Substitutions in a nanobody designed against a DUF503 domain-containing protein

The target is a DUF503 domain-containing protein from Bacillota.

Target sequence: MFIYLLEVELLLEDCYSLKDKRRIIRSILDYARNQLKISSCEISNHDTYNLTRLGFVTISNQRNLAKDMLEQWLERIISYYPVQLQHYIIEER

Starting nanobody sequence, numbered consecutively along the chain: QVQLVESGGGLVQAGGSLRLSCAASGYTDIILSVGWFRQAPGKEREGVAAMRLKDGTTLYADSVKGRFTISRDKGKNTVYLQMDSLKPEDTATYYCAALVRLSSSEGYQQWGQGTQVTVSS

Structure prediction before any mutation:
């Protein structure tokens, strides 16, 4: 049994309010939960409206499948959403 | 550190073709994937195409599917975007970006400076 954590720090390029921030974050988190069936949350809320840290967790009997799925998800986040990746962490737990 | 330099942009008539290049330098073995993005004035930056370097898996935006092709030259550490059947709507600044591994457990995204593509009617 293999458990992988992905954390991403994202700059939200066109976000000028907390309302806009929550819309973008909700879309990312909902896709992860509904389409990918992975656990997800916003890890920290800064007082700024253009920065967020998100977390994602998955489990598999195959180590490479768990890690690869989170890596593909990371690639989808940075390709599909109006965000700029500042940093990511991916770890086996 | 990884550095990325785009080239190949320019002015072309609708229906024409261009090939963009993204040359990587530095410690290129740590690059996991390369993507092409574009931004037109007053619009959000959008993803155009991406390639995972490990296995060559590609992804395309629906708006460019069938017209644009991402490829690589392993010997030159260069990723290309072949753009065919260009439309005025493709006018934008085009950026390449790399997903870069810093260690076994972390990394970041590195951006190039961009190259202008202008498609006239």

All structures and binding outcomes described here are computed predictions, not measurements.

The first variant changes glutamate 106 to valine in the nanobody's CDR3 loop, and it comes out far behind the starting design in the prediction. Glu106 hydrogen-bonds to the target's His87 and packs against both that residue and Ile89. With valine, the model finds no reliable binding arrangement. A branched, nonpolar side chain may be ill suited to this spot along a target strand. The starting design remains the baseline.

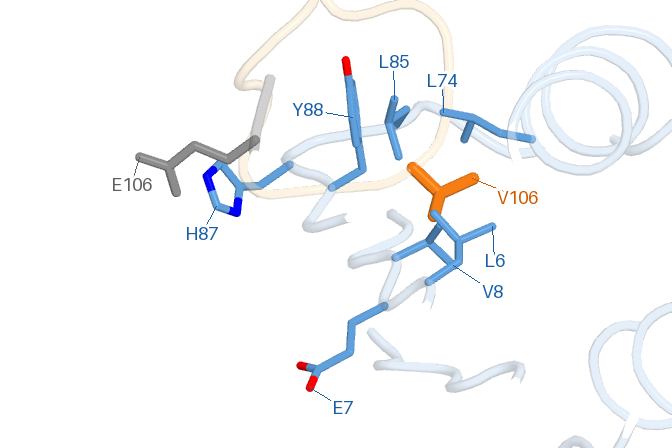
Glutamate 106 to valine, overlaid on the earlier pose near target His87 and Tyr88, with the old side chain gray, the new one orange and target residues blue. Only one of the repeated predictions is pictured each time, with dashes for its possible hydrogen bonds; only those that persist from model to model count as bonds in the text.

Changing glutamate 106 to serine and tyrosine 108 to threonine, both in CDR3, puts the next variant ahead in the prediction. Ser106 gives up the hydrogen bond to target His87 and only grazes the strand, so that bond is evidently dispensable. Tyr108 made only light contact with target Leu85, Gln86 and Tyr88, whereas Thr108 hydrogen-bonds to the backbone of Gln86. A short polar side chain plausibly suits an exposed strand edge, although the two effects cannot be separated. This variant becomes the baseline.

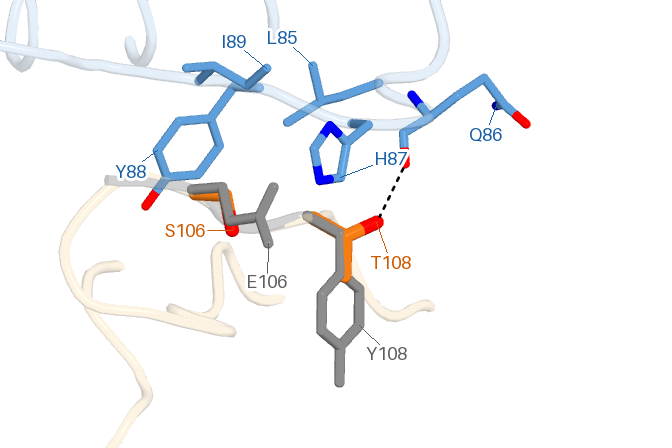
Glutamate 106 to serine and tyrosine 108 to threonine, beside target Gln86, His87 and Ile89.

With glycine 107 changed to leucine in CDR3, the design falls far behind in the prediction. Gly107 forms a backbone-to-backbone hydrogen bond with target Tyr88, the kind that joins neighboring strands. The leucine variant has no dependable pose, perhaps because a side chain obstructs this close approach. Glycine is kept.

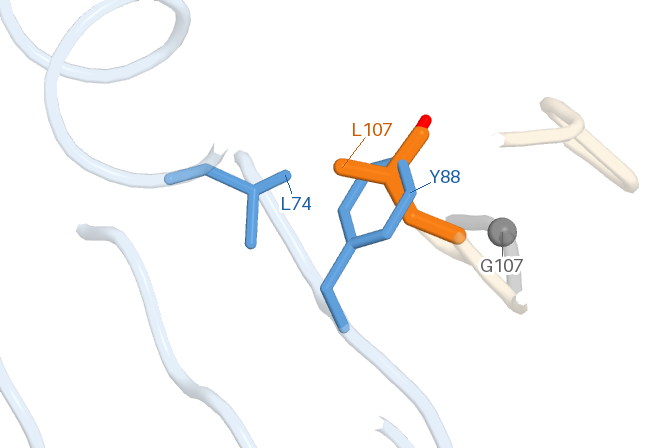
Glycine 107 to leucine, overlaid on the earlier pose near target Leu74 and Tyr88.

The next variant changes leucine 59 to phenylalanine in CDR2, along with leucine 102 and glycine 107 to phenylalanine in CDR3. It comes out well behind the baseline in the prediction. Leu59 lightly touches target Ser79 and Tyr80, Leu102 brushes His87, and Gly107 bonds to the Tyr88 backbone. The altered nanobody cannot be placed with confidence. Losing the glycine is the likeliest cause, given the previous result, but all three substitutions are discarded.

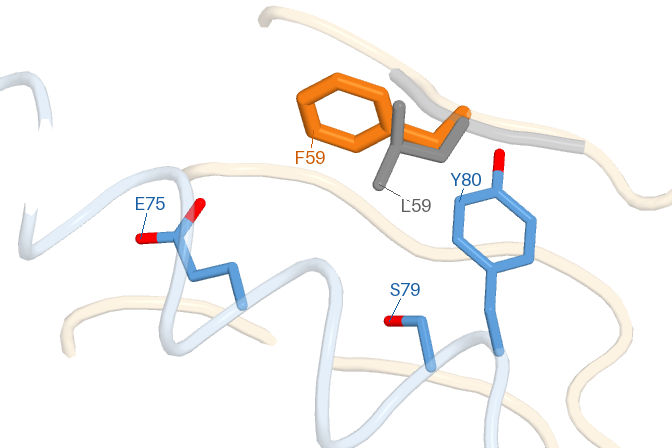
Leucine 59 to phenylalanine, overlaid on the earlier pose near target Glu75, Ser79 and Tyr80.

Leucine 99 to glutamine, in CDR3, leaves the design far behind in the prediction. Leu99 packs against Leu74 on a target helix and Tyr88 on the strand, and no convincing complex emerges without it. Glutamine is of similar size, but its amide needs hydrogen-bonding partners that this hydrophobic patch probably cannot supply. The baseline retains leucine.

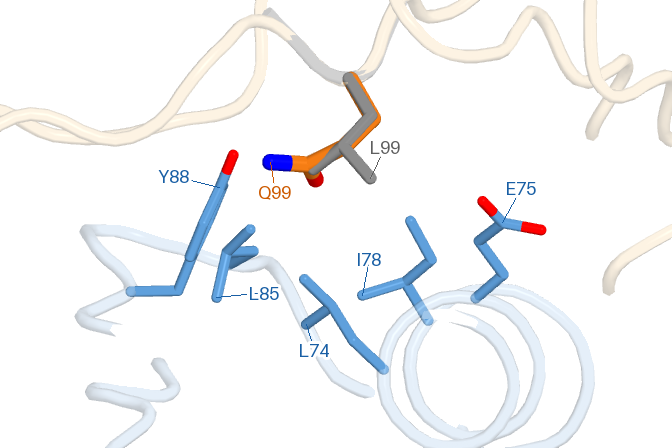
Leucine 99 to glutamine, overlaid on the earlier pose among target Leu74, Ile78 and Tyr88.

Arginine 52 to lysine in CDR2 is combined with valine 100 to tyrosine and serine 105 to phenylalanine in CDR3. In the prediction, the combination trails by a wide margin. Arg52 forms a salt bridge with target Asp68, Val100 grazes Tyr88, and the backbone of Ser105 bonds to that of Ile90. The variant's placement is uncertain. Lysine keeps the charge but has less reach, and two new rings may crowd the loop; which matters is unresolved. None is adopted.

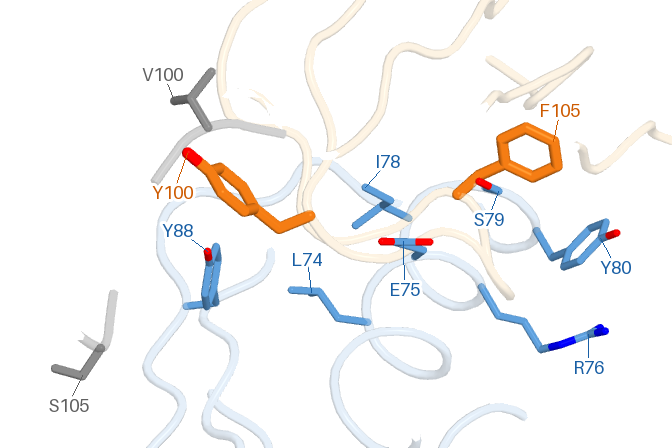
Serine 105 to phenylalanine and valine 100 to tyrosine, overlaid on the earlier pose with target residues including Leu74, Ile78 and Tyr88.

Leucine 32 to isoleucine and serine 33 to valine in CDR1, together with valine 100 to leucine in CDR3, come out ahead in the prediction. Ile32 keeps a light contact with target Tyr88 and adds one with Glu75, while Leu100 still only grazes Tyr88. Val33 packs against target Glu75, which serine scarcely reached, presumably using the nonpolar stem of that side chain. Elsewhere, the nanobody's Glu44 gains a salt bridge with target Arg23, and its Arg52 loses the one with Asp68. No single substitution can be credited, and all three enter the baseline.

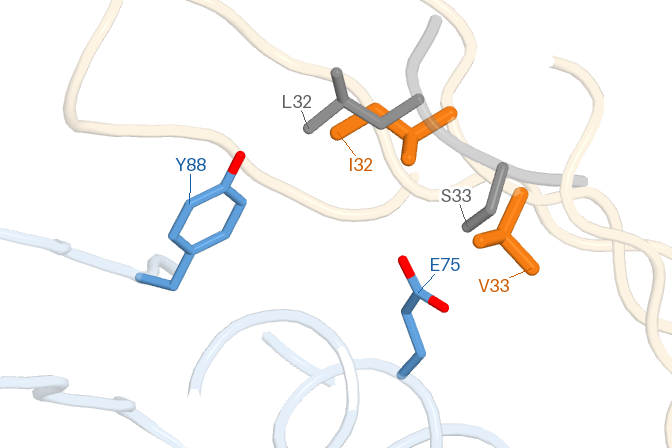
Serine 33 to valine and leucine 32 to isoleucine, beside target Glu75 and Tyr88.

Within CDR3, the next variant changes arginine 101 to tyrosine, threonine 108 to proline and glutamine 109 to asparagine. The prediction places it far behind. Arg101 forms a salt bridge with target Glu71, Thr108 bonds to the Gln86 backbone, and Gln109 packs on Leu85 and bonds to its backbone. No reliable pose survives. Removing the charge, stiffening the backbone and shortening the amide side chain could each contribute. The baseline stands.

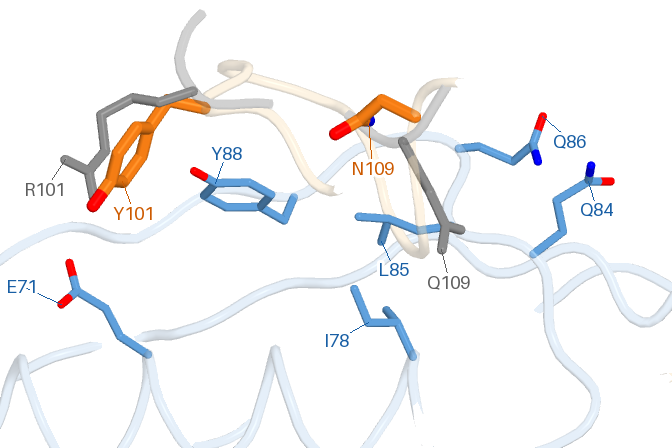
Arginine 101 to tyrosine and glutamine 109 to asparagine, overlaid on the earlier pose near target Glu71, Leu85 and Gln86.

When valine 33 is changed to tyrosine in CDR1, the variant comes out ahead in the prediction. Valine packed against target Glu75 alone. Tyrosine keeps that contact, adds packing on Ile78 and hydrogen-bonds to Ser79. Its ring and hydroxyl seem well matched to a helix face that mixes nonpolar and polar groups. Here the gain belongs to a single substitution, and Tyr33 joins the baseline.

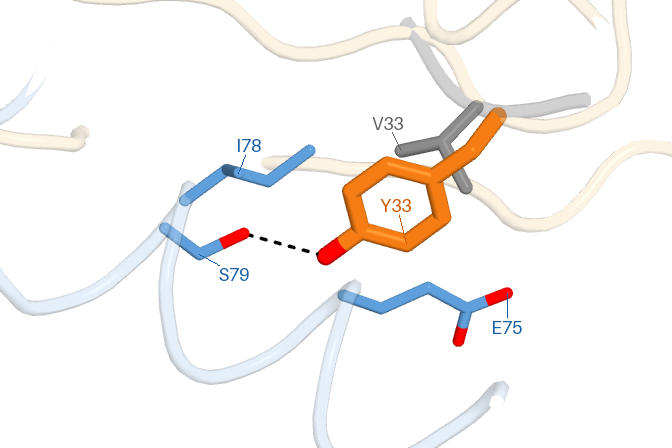
Valine 33 to tyrosine, against target Glu75, Ile78 and Ser79.

Tyrosine 33 to asparagine in CDR1, with lysine 54 to tryptophan and leucine 59 to glutamine in CDR2, lands far behind in the prediction. Asn33 loses the hydrogen bond to target Ser79 and merely brushes Glu75 and Ile78. Gln59 gives up leucine's packing on target Tyr80 for a faint contact with Ser79. Neither residue at position 54 makes a consistent contact. Reduced packing along the helix is a reasonable explanation, though its parts are not tested separately. The baseline is unchanged.

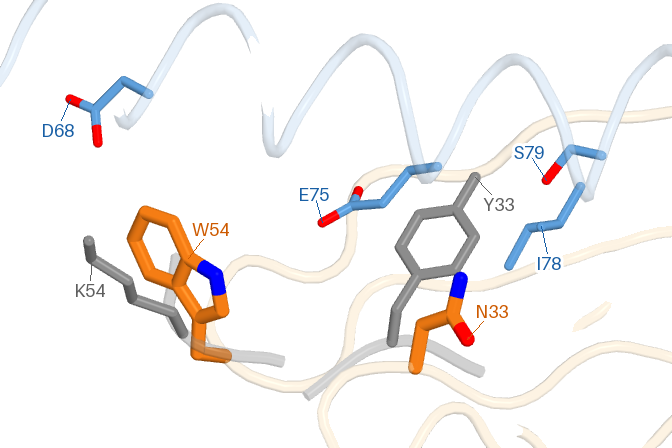
Tyrosine 33 to asparagine and lysine 54 to tryptophan, with target Asp68, Glu75, Ile78 and Ser79.

Another CDR3 variant changes leucine 99 to arginine and glutamine 109 to leucine, and it too comes out far behind in the prediction. Leu99 now packs on target Leu74, Ile78 and Tyr88, while Gln109 engages Leu85. The new complex is poorly defined. Arginine would bring a charge into a hydrophobic patch, and leucine has no side-chain amide to bond with the Leu85 backbone. Either might suffice, and neither is kept.

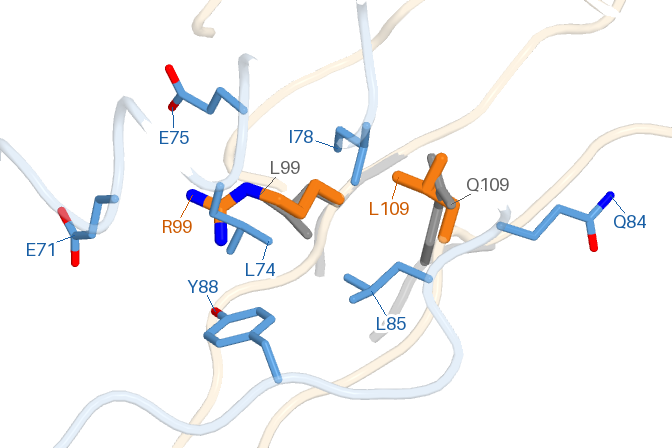
Leucine 99 to arginine and glutamine 109 to leucine, overlaid on the earlier pose near target Leu74, Ile78, Leu85 and Tyr88.

Serine 106 to arginine and glycine 107 to tryptophan, neighbors in CDR3, put the design a long way behind in the prediction. Ser106 only skims target Tyr88 and Ile89, but Gly107 supplies the backbone bond to Tyr88. The model cannot settle on a pose. Added bulk at position 107 could account for this alone, so little is learned about arginine. Both are set aside.

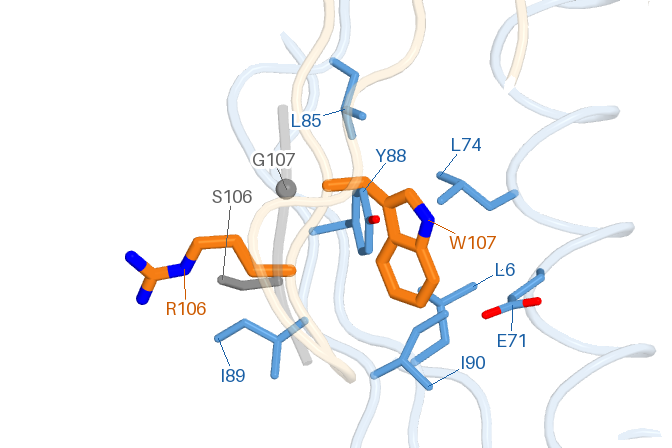
Glycine 107 to tryptophan and serine 106 to arginine, overlaid on the earlier pose near target Tyr88, Ile89 and Ile90.

Glutamine 109 to tyrosine, made alone in CDR3, comes out far behind in the prediction. Gln109 both packs on target Leu85 and hydrogen-bonds to its backbone, and the tyrosine variant yields no trustworthy pose. A rigid ring probably cannot reproduce the reach and geometry of the flexible amide side chain. Glutamine stays.

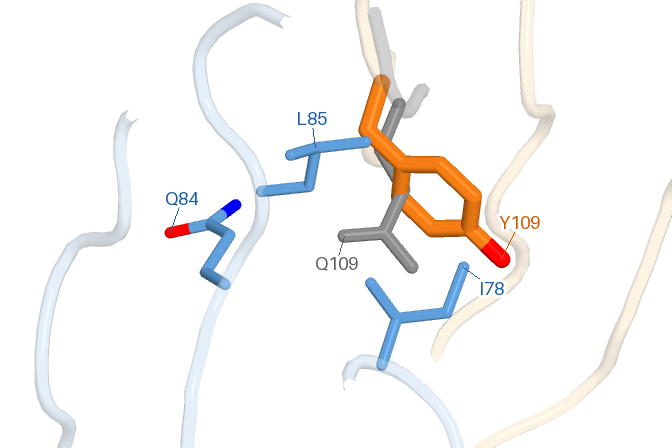
Glutamine 109 to tyrosine, near target Ile78, Gln84 and Leu85.

Changing glycine 107 to alanine in CDR3 drops the design far behind in the prediction. Only a methyl group is added at the residue that bonds to the target's Tyr88 backbone, yet confidence in the pose is lost. The site may have no room for any side chain, or it may need backbone angles that only glycine readily adopts. The baseline keeps Gly107.

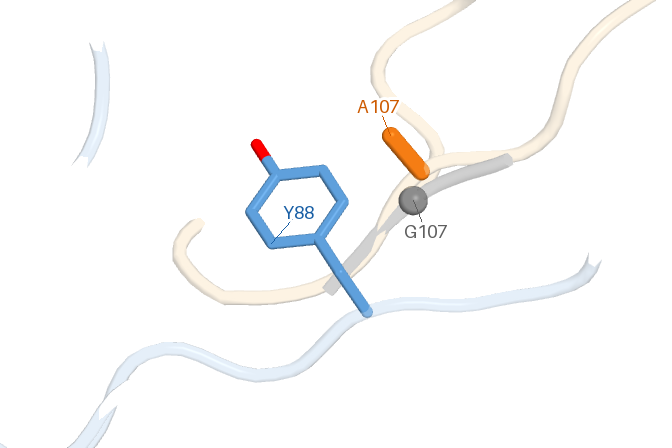
Glycine 107 to alanine, beside target Tyr88.

The next variant changes tyrosine 33 to serine in CDR1, threonine 57 to serine in CDR2 and serine 106 to glutamate in CDR3. It comes out behind in the prediction. Ser33 packs on target Glu75 but loses tyrosine's contacts with Ile78 and Ser79. Position 57 stays out of steady contact, and Glu106 packs on target His87 in place of serine's light contacts with Tyr88 and Ile89. The nanobody's Gln39 also loses a hydrogen bond to target Asp14. The smaller residue at position 33 is a plausible cause, and the variant is not carried forward.

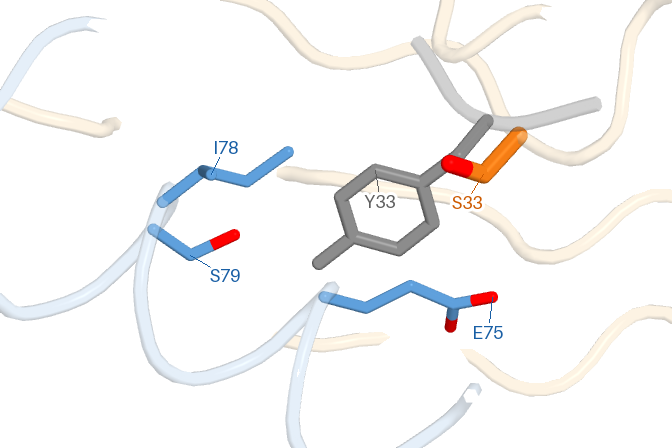
Tyrosine 33 to serine, with target Glu75, Ile78 and Ser79.

With glycine 107 to proline in CDR3, the prediction puts the variant far behind. The backbone bond to target Tyr88 gives way to an uncertain pose. Proline lacks a backbone NH and restricts the chain's angles, both likely obstacles to strand pairing. Glycine is again retained.

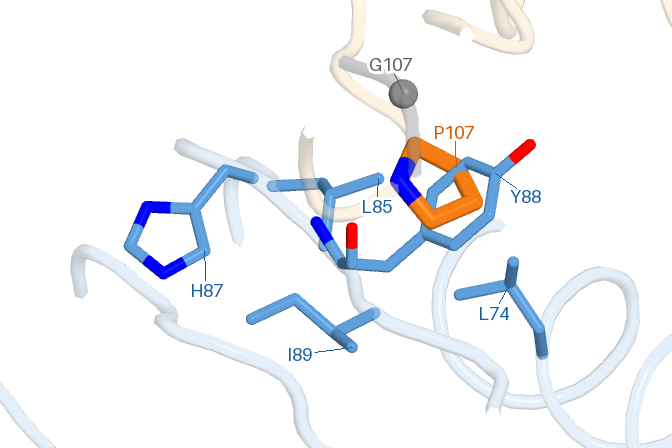
Glycine 107 to proline, overlaid on the earlier pose near target His87, Tyr88 and Ile89.

Leucine 59 to phenylalanine, this time alone in CDR2, comes out about level with the baseline in the prediction. Leucine packs on target Tyr80, whereas phenylalanine only grazes Tyr80 and Glu75. The contacts do not explain why the looser fit costs so little. The result does suggest that Phe59 was not the main problem in the earlier variant with three phenylalanines. Leucine remains.

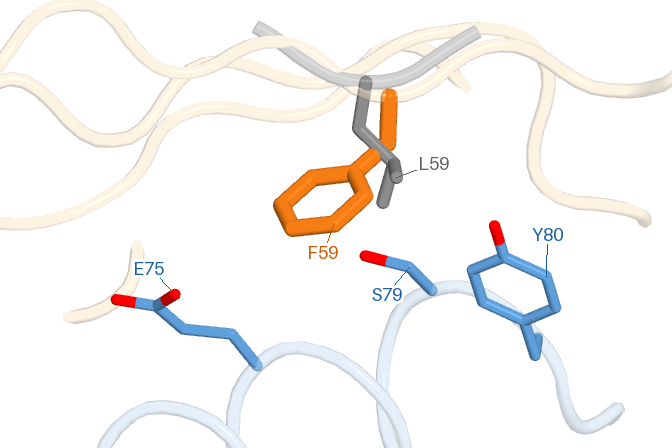
Leucine 59 to phenylalanine, beside target Glu75, Ser79 and Tyr80.

The best design overall carries leucine 32 to isoleucine, serine 33 to tyrosine, valine 100 to leucine, glutamate 106 to serine and tyrosine 108 to threonine. It comes out far ahead of the starting design in the prediction, with a confidently modelled interface.

Final nanobody sequence: QVQLVESGGGLVQAGGSLRLSCAASGYTDIIIYVGWFRQAPGKEREGVAAMRLKDGTTLYADSVKGRFTISRDKGKNTVYLQMDSLKPEDTATYYCAALLRLSSSSGTQQWGQGTQVTVSS

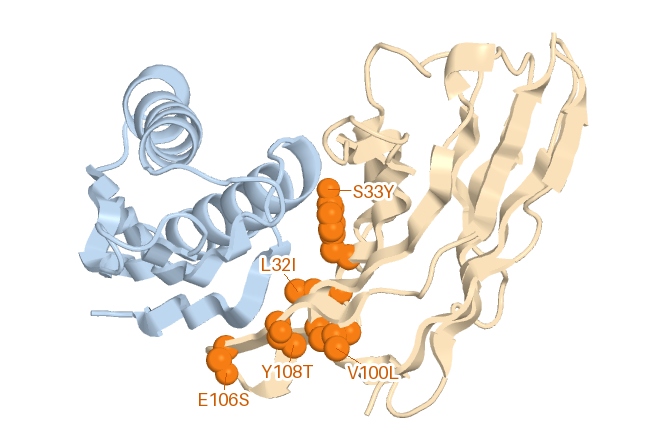
The whole final complex, with the target pale blue, the nanobody pale orange and the side chains that differ from the start as orange spheres.

Against this target, the predictions favor a CDR3 that runs closely along the strand from Leu85 to Ile90. The nanobody's Ser105 and Gly107 pair with the target backbone, while Thr108 and Gln109 add further hydrogen bonds to it. Position 107 should remain glycine, since even alanine is strongly disfavored. Position 109 is best left as glutamine, and position 106 accepts serine or glutamate but not valine.

On the adjoining helix, the predictions favor nonpolar packing supported by polar contacts. The nanobody's Leu99 covers target Leu74 and Ile78 along with the strand's Tyr88, and its Tyr33 spans target Glu75, Ile78 and Ser79. Position 59, near target Tyr80, accepts leucine or phenylalanine. The nanobody's Arg52 and Arg101 pair with target Glu75 and Glu71, although neither is tested alone. Its framework residues Phe37, Gln39, Glu44, Arg45 and Trp111, none of them varied, complete the interface at target Asp14, Ile78, Ser79 and Pro82 to Gln84. The predictions argue against any side chain at position 107, a polar or charged residue at 99, a ring at 109 and a return to a small residue at 33.